Student: How does a binder grip a helical surface where small alanines and greasy leucines lie among charged side chains?

Tutor: It must cover the nonpolar patch while accommodating the charges. Here the target is an HPr family phosphocarrier protein from Labrys, and the binder is a nanobody.

Student: The target sequence is: MLDMDRTLTGKALLTNTIGLHARPSVKLTQLAKRFQSTIRLALEESGPWIDAKSPVKVMRARAPKGSMLYFNVSGPDDEAALAAILALIEDKFGEE

The starting nanobody, numbered sequentially rather than by an antibody scheme, is: EVQLVESGGGLVQAGGSLRLSCVASGINANLNMMAWYRQPPGNERDWVATIVYDAAVYADSVKGRFTVSRDNAKNTLYLQMNSLEPEDTATYYCWDIIKAIWGQGTLVTVSS

Computed backbone of the complex, before any changes:
Amino acid sequence: MLDMDRTLTGKALLTNTIGLHARPSVKLTQLAKRFQSTIRLALEESGPWIDAKSPVKVMRARAPKGSMLYFNVSGPDDEAALAAILALIEDKFGEE
Amino acid sequence: EVQLVESGGGLVQAGGSLRLSCVASGINANLNMMAWYRQPPGNERDWVATIVYDAAVYADSVKGRFTVSRDNAKNTLYLQMNSLEPEDTATYYCWDIIKAIWGQGTLVTVSS
């Protein structure tokens, strides 16, 4: 009945050439949607936080190469979700 | 259509090793974003490990003991399990993260 109280956090530096452009944003949101956890993304540690499962919101962030992306994850599969998202970013979205 | 078939499970004594295989078949089969899960008897599926392109990450309970690898030429994902403990007893599943496809599972039993 209770939601998990904890929020798992992580961050990753965008090092891919085009940053969080259309295709990386689609890959990120497609991956995020596979997990039950709530996944939030920000360009600054203090927010504002956006839904990482929303392709429109993620694309609108328009984060360029060199941006630090902050993640908050809460839910039953939070560890697996964060691990997958950080791995995708670290591998430059499999595009380089 | 992509299909995943796990194999390599069996009975092993504590401290032993097993290597599980997950063979992907079908048009557009690829192993770029894959995970291993396990379901202990009477319990829910637990995350074991994830591999996204060249990056592999592991649940704390298996770090240092389990290794994920893949052979793209054979469309096969592997899970090398060392230093097995009775708590590792479960049905192991591979999972294609993006296509949301599960394999049928392979049973691993670790006895004392």

Tutor: All structures and binding changes here are computed, and no measurement confirms them. Each candidate is compared with the best design so far.

Student: In what direction, if any, would Y53W move binding?

Tutor: Downward, by prediction. The binder's Tyr53, in CDR2, rests against target Asp91, Phe93 and Gly94. With tryptophan no reliable pose emerges; perhaps the double ring is too bulky.

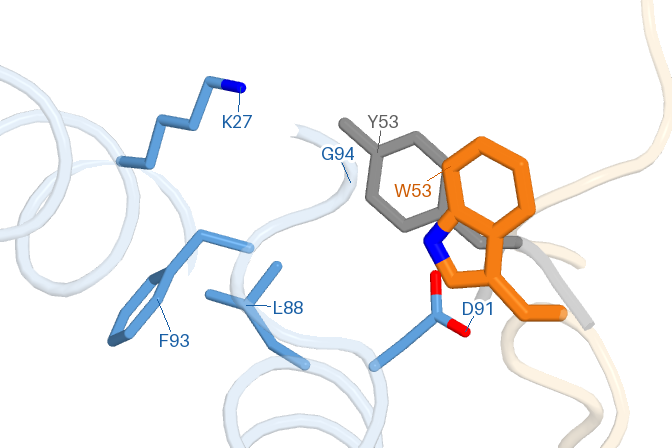
Y53W near target Asp91, Phe93 and Gly94, with the old side chain gray, the new one orange and target residues blue. Here and below, any dashes link polar atoms that lie close in one sampled model; some don't hold up in repeat predictions, and the text doesn't count them.

Student: Tell me if Y53L compromises binding.

Tutor: Yes, predicted binding is compromised, and the placement is again uncertain. Leucine is smaller, so excess bulk cannot explain both results. Tyrosine's particular shape may matter.

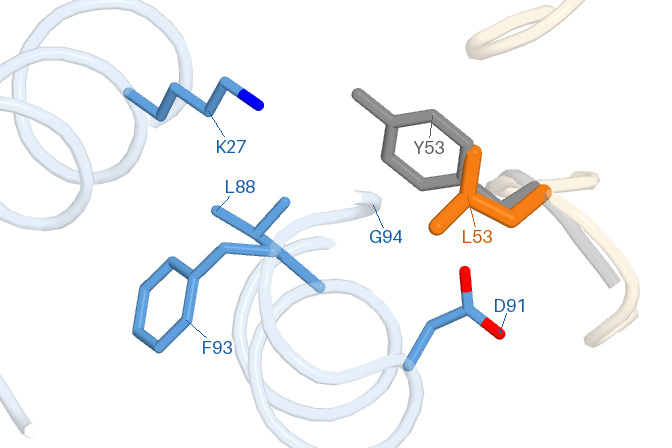
Y53L, laid onto the earlier design's pose, near target Asp91, Phe93 and Gly94.

Student: What happens when the binder carries Y58W/I98V?

Tutor: Predicted binding deteriorates. The binder's Tyr58, in CDR2, has no steady target contact, while its Ile98, in CDR3, touches target Leu31 and makes a backbone hydrogen bond to Arg34. The variant has no dependable pose, and neither substitution can be singled out.

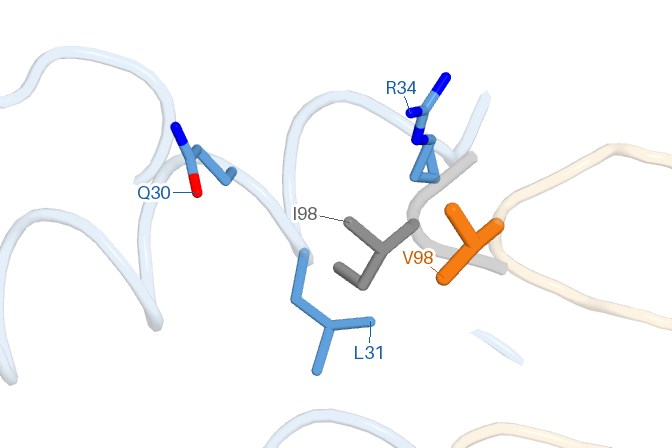
I98V near target Gln30, Leu31 and Arg34.

Student: Would the V57T variant bind better or worse?

Tutor: Worse, in the prediction, with no settled pose. The binder's Val57, in CDR2, lies against target Ala83. Threonine trades a methyl for a hydroxyl, which may be poorly satisfied beside alanine.

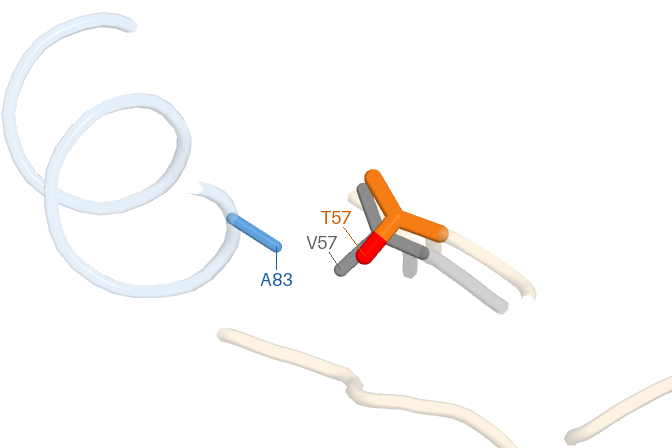
V57T near target Ala83.

Student: State whether I98P is favourable or unfavourable.

Tutor: Unfavourable, as computed, and the complex is ill defined. Proline restricts the backbone and lacks an amide hydrogen, which could disturb the loop's hydrogen bond to target Arg34.

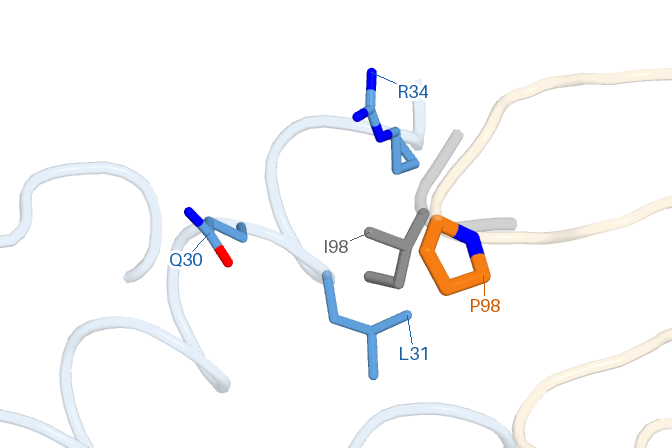
I98P near target Gln30, Leu31 and Arg34.

Student: Is the V52I variant going to bind worse?

Tutor: No, it is predicted to bind far better. The binder's Val52, in CDR2, touches target Ala87 and Leu88; isoleucine also reaches Leu31 and Ala84. Its extra carbon plausibly fills nonpolar space between the helices. Although binder Tyr53 loses contact with target Asp91, and binder Ile98 loses its hydrogen bond, V52I is carried forward.

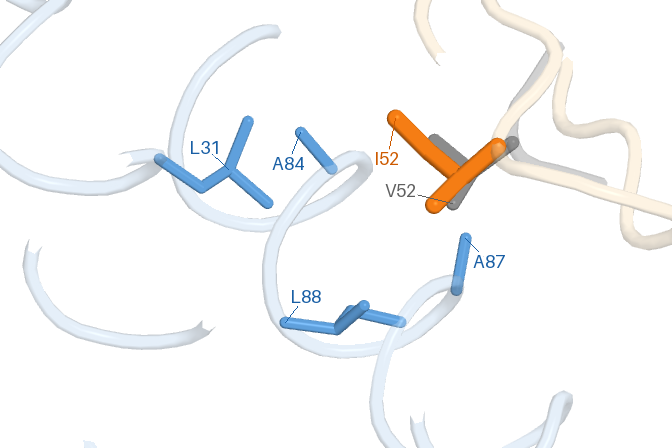
V52I among target Leu31, Ala84, Ala87 and Leu88.

Student: Which way would V57R move binding?

Tutor: Sharply downward, by prediction. The binder's Val57 now covers target Ala83 and Ala87, and replacing it with a long, charged side chain leaves no trustworthy pose. Without one, the cause is unclear.

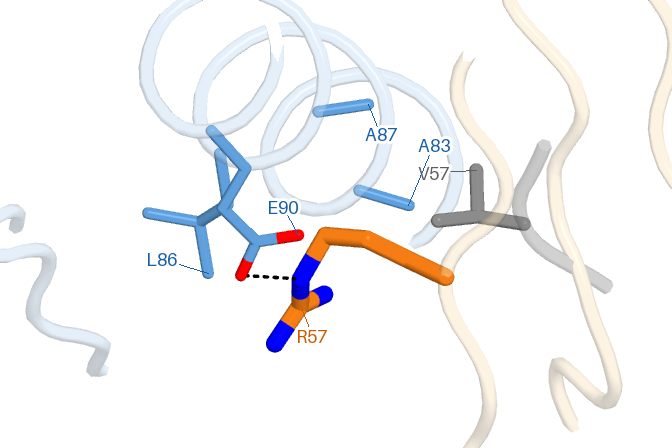
V57R near target Ala83, Leu86, Ala87 and Glu90.

Student: Tell me if I98E compromises binding.

Tutor: It doesn't; it strengthens predicted binding. The binder's Ile98 only grazes target Gln30, Leu31 and Arg34 by now. Glutamate restores the backbone hydrogen bond to Arg34, and binder Tyr53 regains target Asp91. A negative charge may suit the nearby arginine, though no salt bridge appears. I98E joins V52I in the best design so far.

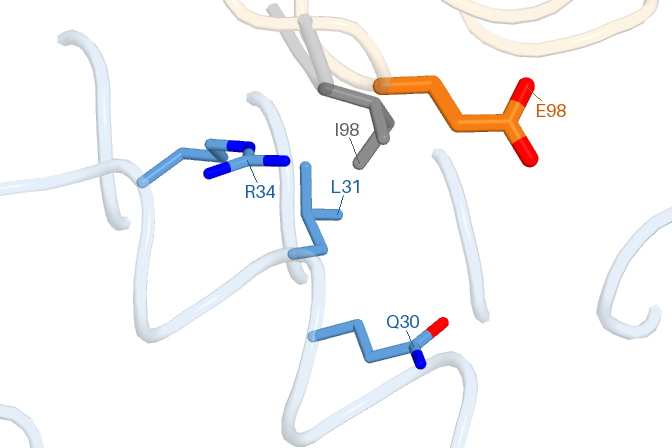
I98E near target Gln30, Leu31 and Arg34.

Student: What happens with I52V/Y53F?

Tutor: Predicted binding deteriorates greatly. The binder's Val52 keeps target Ala87 and Leu88 and adds Ala84, while its Phe53 touches the same residues as tyrosine. Binder Ala55 gains target Glu90, but binder Ile97 loses a backbone hydrogen bond to target Arg34. These shifts hardly explain so large a drop, though undoing V52I may contribute.

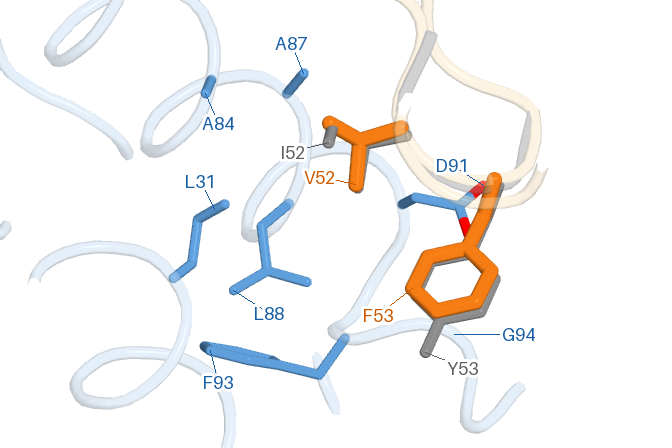
I52V/Y53F near target Ala87, Leu88, Asp91 and Phe93.

Student: Would I52A/A59Y bind better or worse?

Tutor: Far worse, as modelled, with no convincing pose. Alanine could leave a gap where binder Ile52 meets target Ala87 and Leu88. Tyrosine also adds bulk where binder Ala59 brushes target Glu79, so either may be responsible.

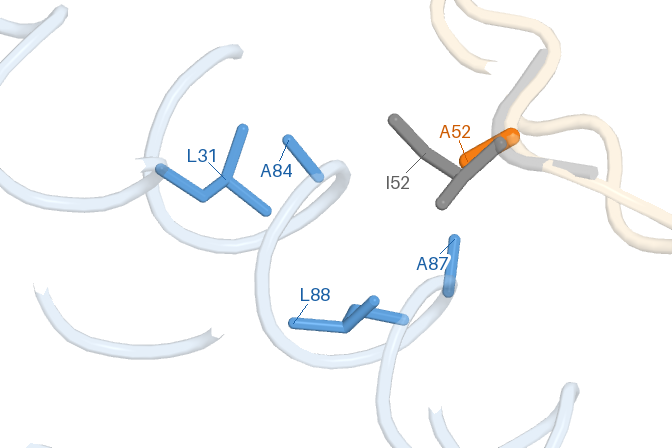
I52A, laid onto the earlier design's pose, near target Ala87 and Leu88.

Student: Is V57I/I97W favourable or unfavourable?

Tutor: Strongly unfavourable in the prediction, and the binder's position becomes uncertain. Its Val57 sits on target Ala83 and Ala87, and its Ile97, in CDR3, leans on target Arg34 and bonds to it through the backbone. Both side chains grow, so crowding is possible, but their effects are inseparable.

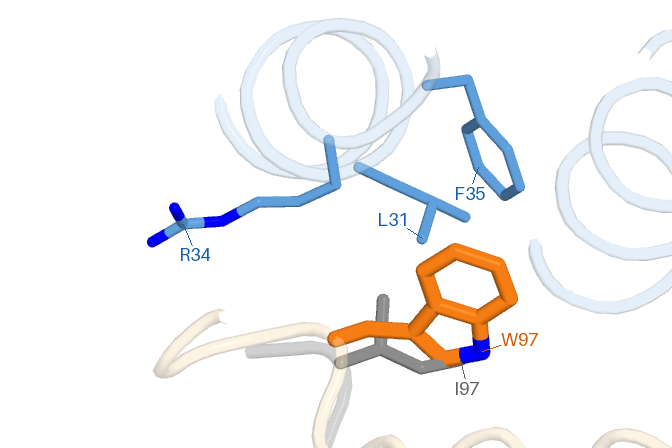
I97W near target Leu31, Arg34 and Phe35.

Student: Is the A55S variant going to bind worse?

Tutor: No, about equally, by prediction. The binder's Ala55, in CDR2, touches target Ala87. Serine keeps that contact and hydrogen bonds to Asp91, including its backbone, while binder Ile52 reaches target Leu31. The new bonds may merely repay the cost of displacing water, and serine is not kept.

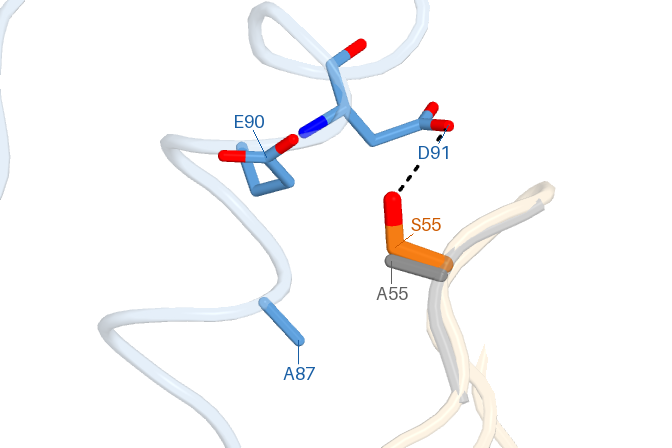
A55S near target Ala87, Glu90 and Asp91.

Student: In what direction would I52V/V57W move binding?

Tutor: Predicted binding stays put. The binder's Val52 touches target Ala84, Ala87 and Leu88. Its Trp57 retains target Ala83 and Ala87, adds Leu86 and hydrogen bonds to Glu90. Binder Ala55 and Ile97 also gain target Glu90 and Phe35, respectively. Tryptophan may offset the loss of isoleucine, but the pair is not adopted.

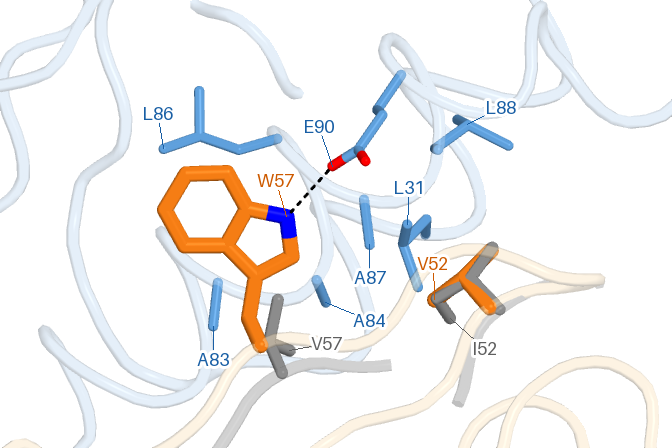
I52V/V57W near target Ala83, Leu86, Ala87, Leu88 and Glu90.

Student: Tell me if V57R/A100Q compromises binding.

Tutor: It doesn't; predicted binding strengthens, and both are kept. The binder's Arg57 keeps target Ala83, trades Ala87 for Leu86 and forms a salt bridge with Glu90. In CDR3, Gln100 preserves alanine's contact with target Arg34 and adds a hydrogen bond to that residue's backbone. Binder Ile97 gains target Phe35 but loses its bond to Arg34, and binder Trp95 leaves Phe35.

V57R fared far worse earlier, without I98E or A100Q, so its effect seems to depend on context. Neither new substitution earns the credit alone.

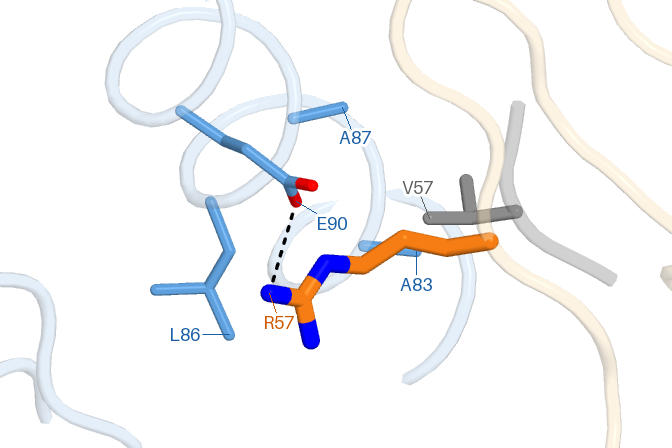
V57R near target Ala83, Leu86, Ala87 and Glu90.

Student: What happens when the binder carries A55Y?

Tutor: Predicted binding deteriorates. Tyrosine keeps alanine's contacts with target Ala87 and Glu90 and adds Asp91, but binder Gln100 no longer lies against target Arg34. The large ring may nudge the binder out of position.

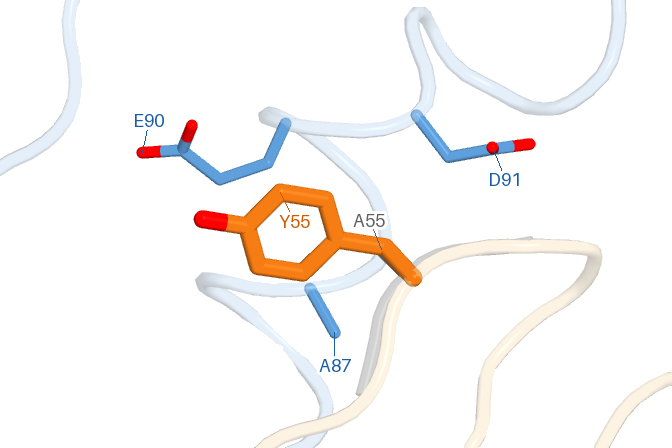
A55Y near target Ala87, Glu90 and Asp91.

Student: Would Y53M/E98Y bind better or worse?

Tutor: Far worse, as computed, with no credible pose. The pair removes the binder's ring against target Leu88, Asp91, Phe93 and Gly94, along with the glutamate whose backbone bonds to target Arg34. Either change could matter.

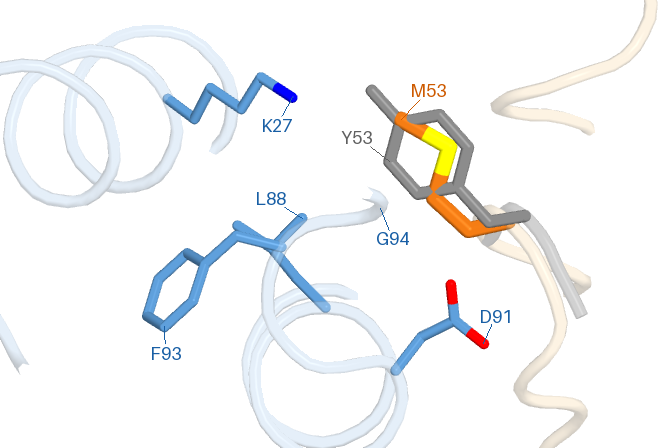
Y53M, laid onto the earlier design's pose, near target Leu88, Asp91, Phe93 and Gly94.

Student: Which design is best overall?

Tutor: The one carrying V52I/V57R/I98E/A100Q. It is predicted to bind far better than the start, with a confidently modelled interface. Its sequence is: EVQLVESGGGLVQAGGSLRLSCVASGINANLNMMAWYRQPPGNERDWVATIIYDAARYADSVKGRFTVSRDNAKNTLYLQMNSLEPEDTATYYCWDIEKQIWGQGTLVTVSS

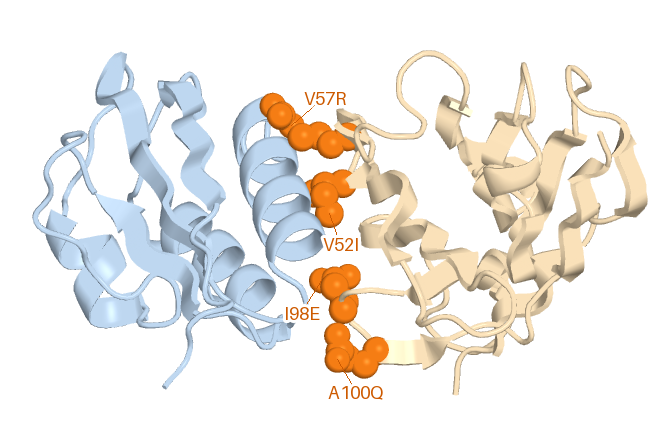
The final complex, with the target pale blue, the binder pale orange and side chains that differ from the start as orange spheres.

Student: So what does this target want from a binder?

Tutor: The predictions favor nonpolar cover for target Ala83, Ala84, Ala87 and Leu88, supplied chiefly by binder Ile52 with help from Trp47 and Thr50. They favor tyrosine at binder position 53, against target Phe93 and its neighbours, and a small residue at 55.

At the edges, they favor backbone hydrogen bonding with target Arg34, through binder Glu98 and Gln100, with Ile97 lying against target Arg34 and Phe35. Binder position 57 can take a long side chain that crosses target Leu86 and offers a hydrogen bond or positive charge to Glu90, though arginine is favored only alongside Glu98 and Gln100.

They argue against replacing binder Tyr53, shrinking Ile52 without compensation, or placing tyrosine at 55, threonine at 57 or proline at 98. Extra contacts alone do not guarantee better predicted binding.